The target is the CARD domain of Cell death protein 4 from Caenorhabditis elegans.

Target sequence: MLCEIECRALSTAHTRLIHDFEPRDALTYLEGKNIFTEDHSELISKMSTRLERIANFLRIYRRQASELGPLIDFFNYNNQSHLADFLEDYI

Starting minibinder: SEEEAKEKLKKMVKESFKELDKVKSPEEREVLKYKILFDLETELGFAIDEKRGIPIPDKELFKIWEKMKEKVDKGADALIEELIKEIEKN

Backbone model:
């Protein structure tokens, strides 16, 4: 589970994630890190709107991950370094 | 303490609804709604986990999330009532 500072970083990033993040792109990556289960990925993927996919992604990540590092690494890998840099600035 | 968490959640809801009232675009209101729910569930989750001494299971927290989503559309008082109920239940 993320600490309070990391939870605030996700909350601050929320509006930027709404503009640029598709959670479906990160699911295989986070399963490979043993952060998400297949059930988590199914829950996120089944949401019909990107807004709901982002909401459920962040809720699950906050509880399942011990740090923001894996998410930051995904954004850099996915050519979205502006999201990675934003999260790094708040931790 | 449990009582401090309840007061913090009440304050967060009241402030959040004031911010929500300033936003006119339906799309922007929906975005702000989900940010409000994320912040409230974060605080609620910390309070429940501390009271239980172990993390609340994800399936139980998801059920709480669904109730929060329903109550946020009914207004600040309905949402506050639900948050307090969930703390006291656990």

All structures and effects on binding here are a model's predictions, presumably reasonable but never measured.

True or false: changing the binder's Y to L at position 34 is predicted to improve on the starting design? False, the two tie, and the start remains the incumbent. In helix 2, leucine keeps tyrosine's packing against target L51 and A55 but loses its hydrogen bond to E52, which suggests that bond is dispensable.

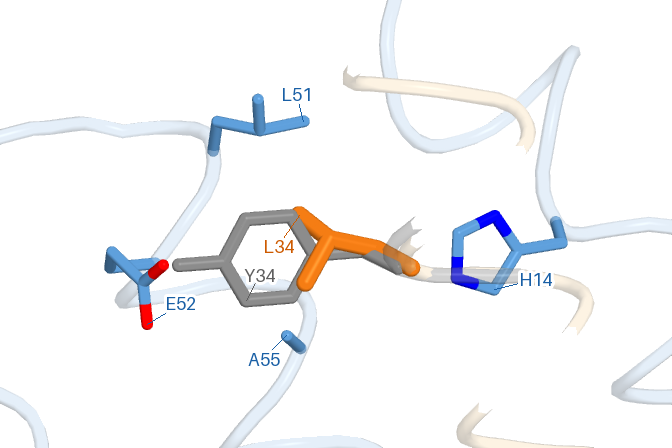
Y to L at position 34, with the old side chain gray, the new orange, and target H14, L51, E52 and A55 blue. Here and below, any dashes link polar atoms that lie close in one sampled model; the description keeps to bonds found in a majority of the models.

Which way does predicted affinity move with F to S at position 38, D to E at 58 and F to M at 62? Downward. In helix 2, serine gives up the ring's packing against target L10, S11, L58, R59 and R62. In helix 3, binder E58 trades a hydrogen bond to target Q64 for a salt bridge with R59, while methionine loses contact with target L43. No mutation can be blamed alone.

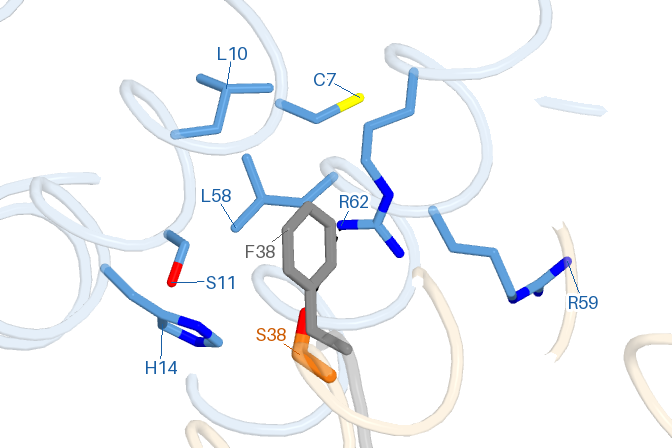
F to S at position 38, beside target L10, S11, L58, R59 and R62.

Does a mutant with K to R at position 35, P to R at 55 and F to M at 62 gain or lose affinity? It is predicted to lose affinity. Binder R35, in helix 2, lacks lysine's hydrogen bond to target S11. The loop's new arginine bonds to the backbone of target R63 but brings like charges together, a possible cost. Methionine keeps contact with target L43 this time.

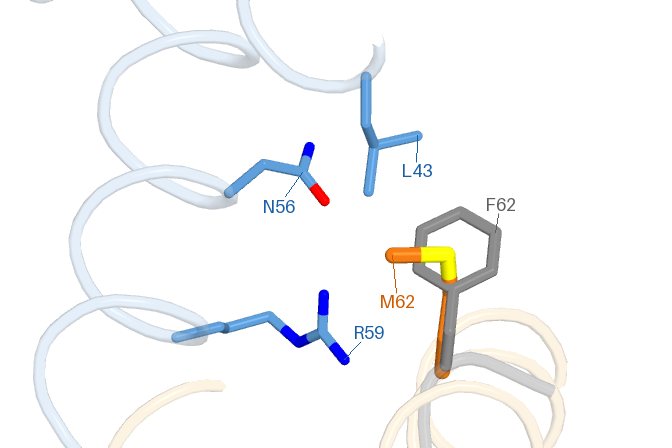
F to M at position 62, beside target L43, N56 and R59.

So if I change E to W at position 41, does binding go down? Yes, predicted binding drops sharply. This helix 2 glutamate forms salt bridges with target R59 and R62. The mutant cannot be placed reliably on the target, so crowding by the large ring is only a guess.

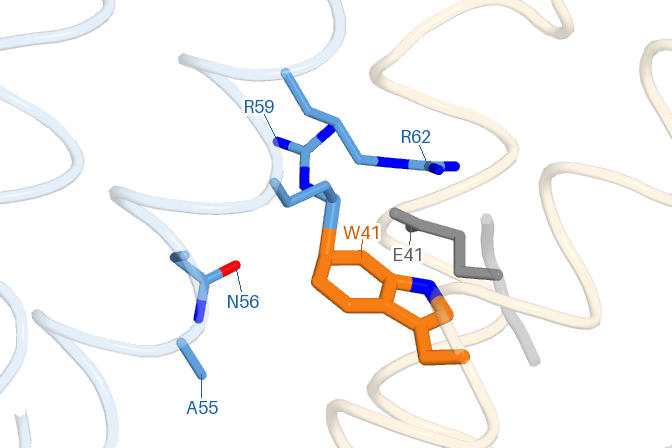
E to W at position 41, with target A55, N56, R59 and R62.

True or false: K to N at position 35, G to E at 45 and W to D at 65 would beat the incumbent? False, the mutant is expected to bind less well. Asparagine still hydrogen-bonds to target S11, glutamate in helix 2 pairs with target R62 and R63, and aspartate in helix 3 adds a salt bridge where tryptophan rests against target R59. Lost contacts elsewhere, including those with target L51 and E52, may outweigh these gains.

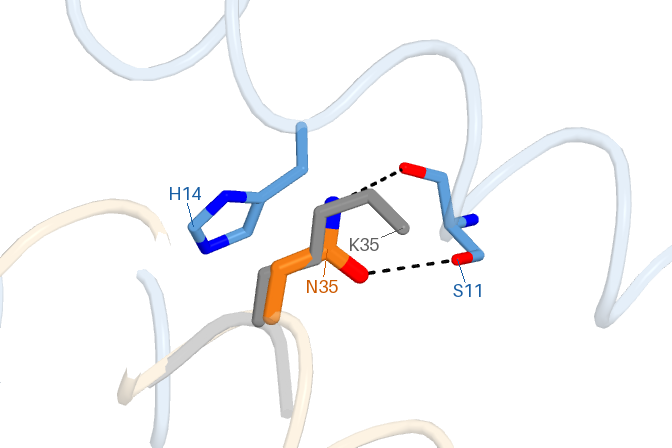
K to N at position 35, beside target S11 and H14.

Where does computed affinity go with F to S at position 38, G to S at 45 and D to E at 58? Slightly upward, and this mutant becomes the incumbent. The ring's packing disappears, but binder S45 adds a hydrogen bond to target R62, and binder E58 pairs with target R59. Two mutations recur from the second mutant, so adding S45, keeping F62, or both probably makes the difference.

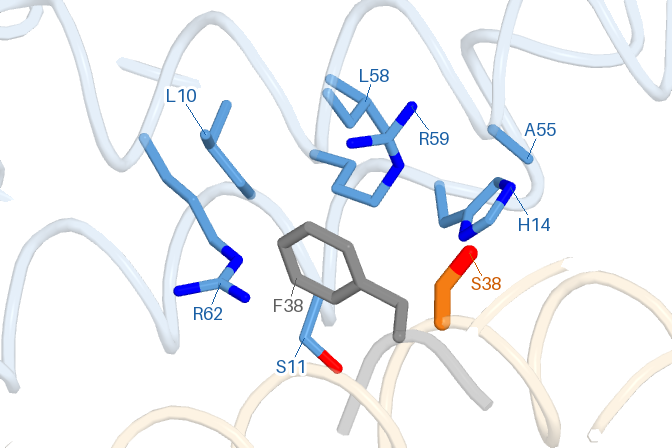
F to S at position 38, among target H14, A55, L58, R59 and R62.

Is affinity gained or lost with E to Y at position 58? Lost, by a large predicted margin. Tyrosine cannot replace glutamate's salt bridge with target R59, and no trustworthy bound arrangement emerges. An acid plausibly suits this arginine-rich surface better than a bulky ring.

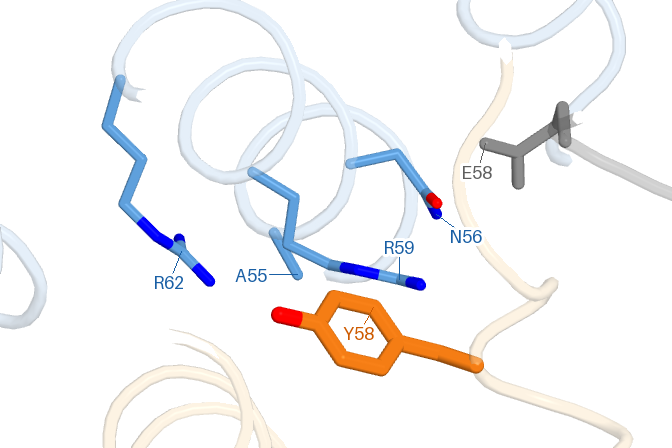
E to Y at position 58, with the old binder overlaid on the new pose, near target A55, N56, R59 and R62.

If I introduce E to L at position 41, T to N at 42 and S to E at 45, does binding fall? Yes, the modelled binding weakens. Leucine loses the salt bridge with target R62, asparagine keeps a hydrogen bond to it, and binder position 45 switches from that arginine to target R63. A looser hold on R62 may contribute, though the mutations cannot be separated.

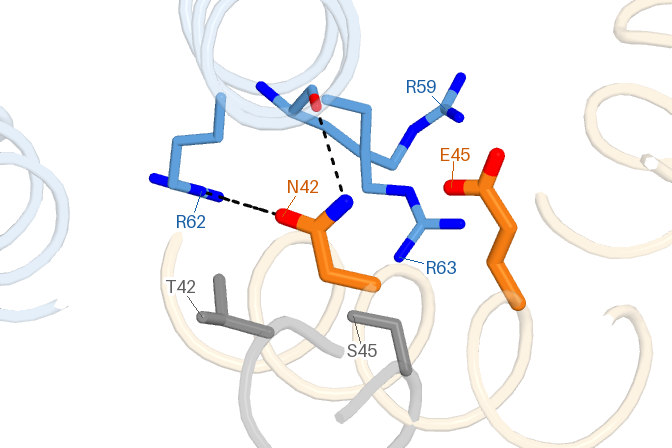
T to N at position 42 and S to E at 45, beside target R59, R62 and R63.

True or false: K to L at position 35, F to I at 62 and K to E at 69 would outperform the incumbent? False, predicted binding is far weaker. Leucine loses the hydrogen bonds to target S11, isoleucine loses the packing against target L43 and M47, and reversing the charge in helix 3 removes a salt bridge with target E52. These losses may compound.

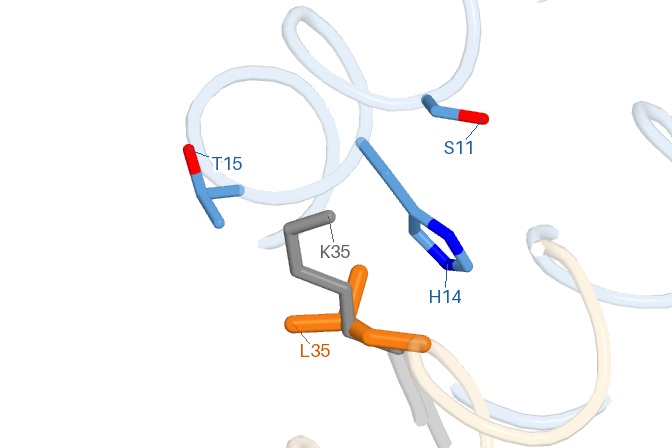
K to L at position 35, beside target S11, H14 and T15.

Which direction does expected affinity take with E to L at position 30, V to Y at 31 and F to E at 46? It stays about level, so the incumbent stands. Along helix 2, leucine keeps contact with target L51, tyrosine adds hydrogen bonds to the backbone of target H14 and T15, and position 46 exchanges target C7 for M1. Losing the bond from binder S45 to target R62 may offset the additions.

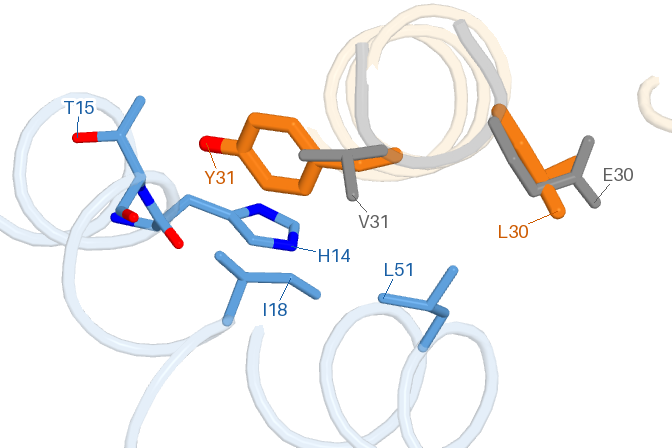
V to Y at position 31 and E to L at 30, beside target H14, T15, I18 and L51.

Does I to L at position 56 gain or lose affinity? Neither, predicted affinity is conserved and the mutation is set aside. This loop residue hydrogen-bonds to target R63 through its own backbone, with either side chain.

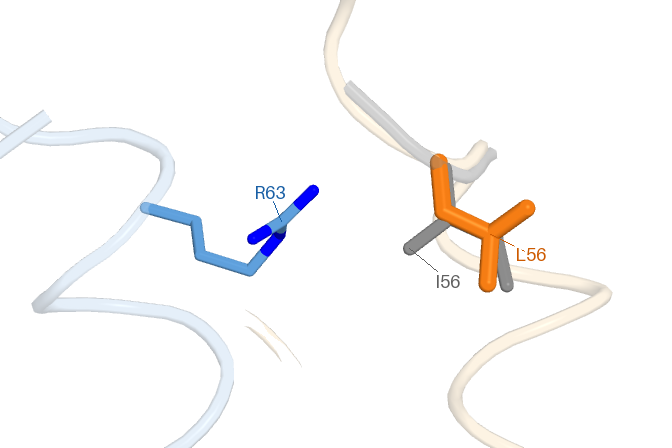
I to L at position 56, beside target R63.

So if I change M to E at position 12, does binding go down? No, it is predicted to rise, and the mutation is kept. Neither residue makes steady target contact from helix 1. Elsewhere, binder E58 exchanges its salt bridge with target R59 for hydrogen bonds to H40 and Q64, but the contacts do not clearly explain the gain.

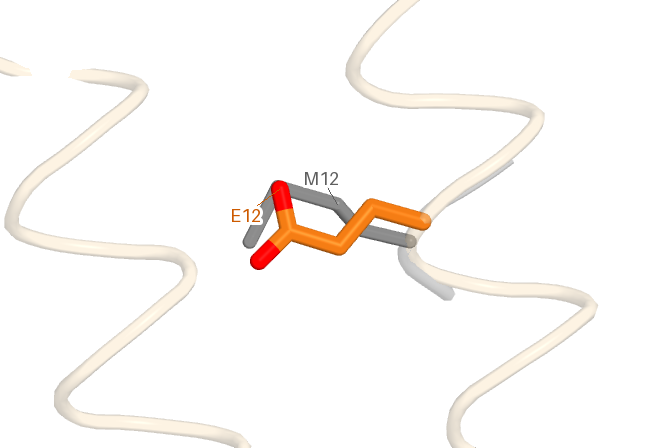
M to E at position 12, with no target residue near enough to draw.

True or false: E to G at position 41, I to L at 56 and I to K at 84 would outdo the incumbent? True, computed binding improves, and all three carry forward. Glycine gives up salt bridges with target R59 and R62, leucine's backbone bonds to target R63, and lysine in helix 4 makes no lasting contact. Binder S38 also gains a hydrogen bond to the backbone of target A55. Less bulk might let helix 2 settle closer, but no mutation is isolated here.

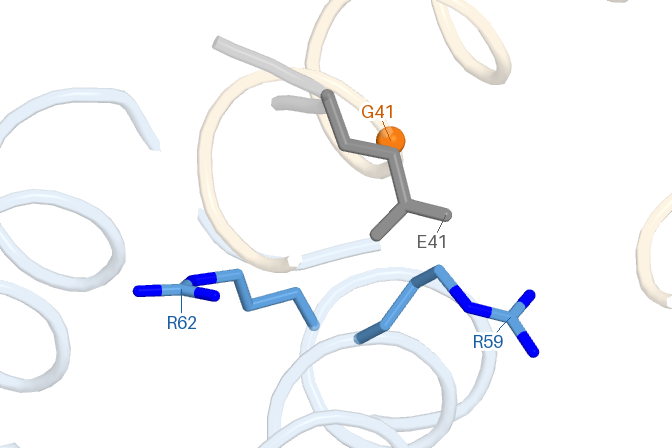
E to G at position 41, beside target R59 and R62.

Which way does predicted affinity move with K to Y at position 69? Hardly at all, so lysine stays. Its salt bridge with target E52 disappears, but so does the close approach of binder E66 to that same acid, perhaps compensating.

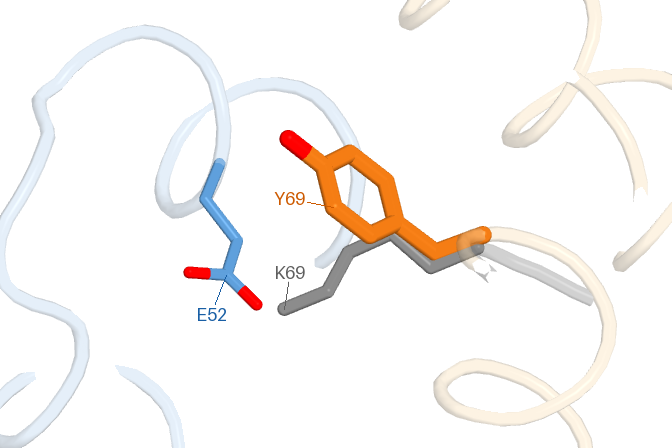
K to Y at position 69, beside target E52.

Is affinity gained or lost with K to A at position 35? Neither, the prediction is about the same and the incumbent remains. Alanine still touches target H14, and the missing hydrogen bond to S11 appears dispensable.

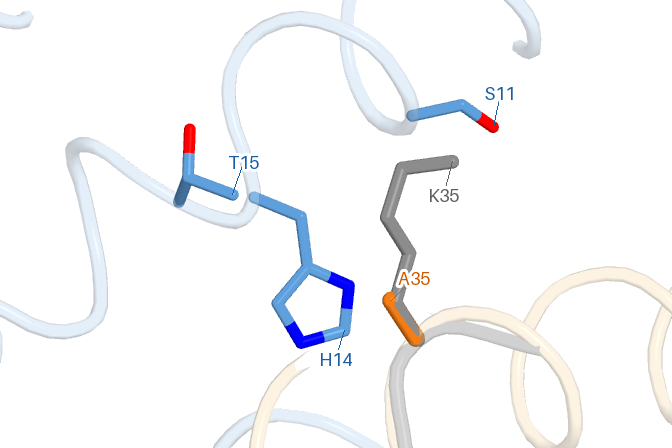
K to A at position 35, beside target S11, H14 and T15.

Which design comes out best? The one carrying E12, S38, G41, S45, L56, E58 and K84, which has a confidently modelled interface and is predicted to bind far better than the start.

Final sequence: SEEEAKEKLKKEVKESFKELDKVKSPEEREVLKYKILSDLGTELSFAIDEKRGIPLPEKELFKIWEKMKEKVDKGADALIEELKKEIEKN

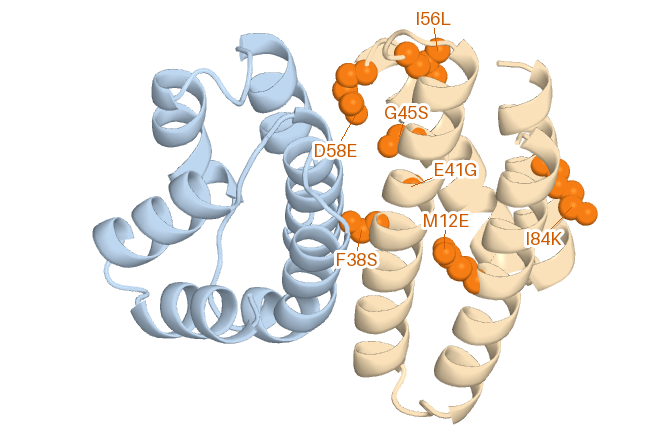
The final complex, with the target pale blue, the binder pale orange and the changed side chains as orange spheres.

What does this target want from a binder? The predictions favor acidic and small polar side chains around target R59, R62 and R63: binder D39, D49 and E58 form salt bridges, while S38 and T42 supply hydrogen bonds. The favored design also keeps hydrophobic packing, with binder V31 and Y34 against target L51, F62 against target L43 and M47, and W65 against target A55. Binder positions 34, 35, 56 and 69 tolerate some substitution.

The predictions argue against large hydrophobic residues at 41, tyrosine at 58 and, less certainly, replacing F62, which is changed only alongside other mutations. Extra salt bridges alone do not guarantee better predicted binding.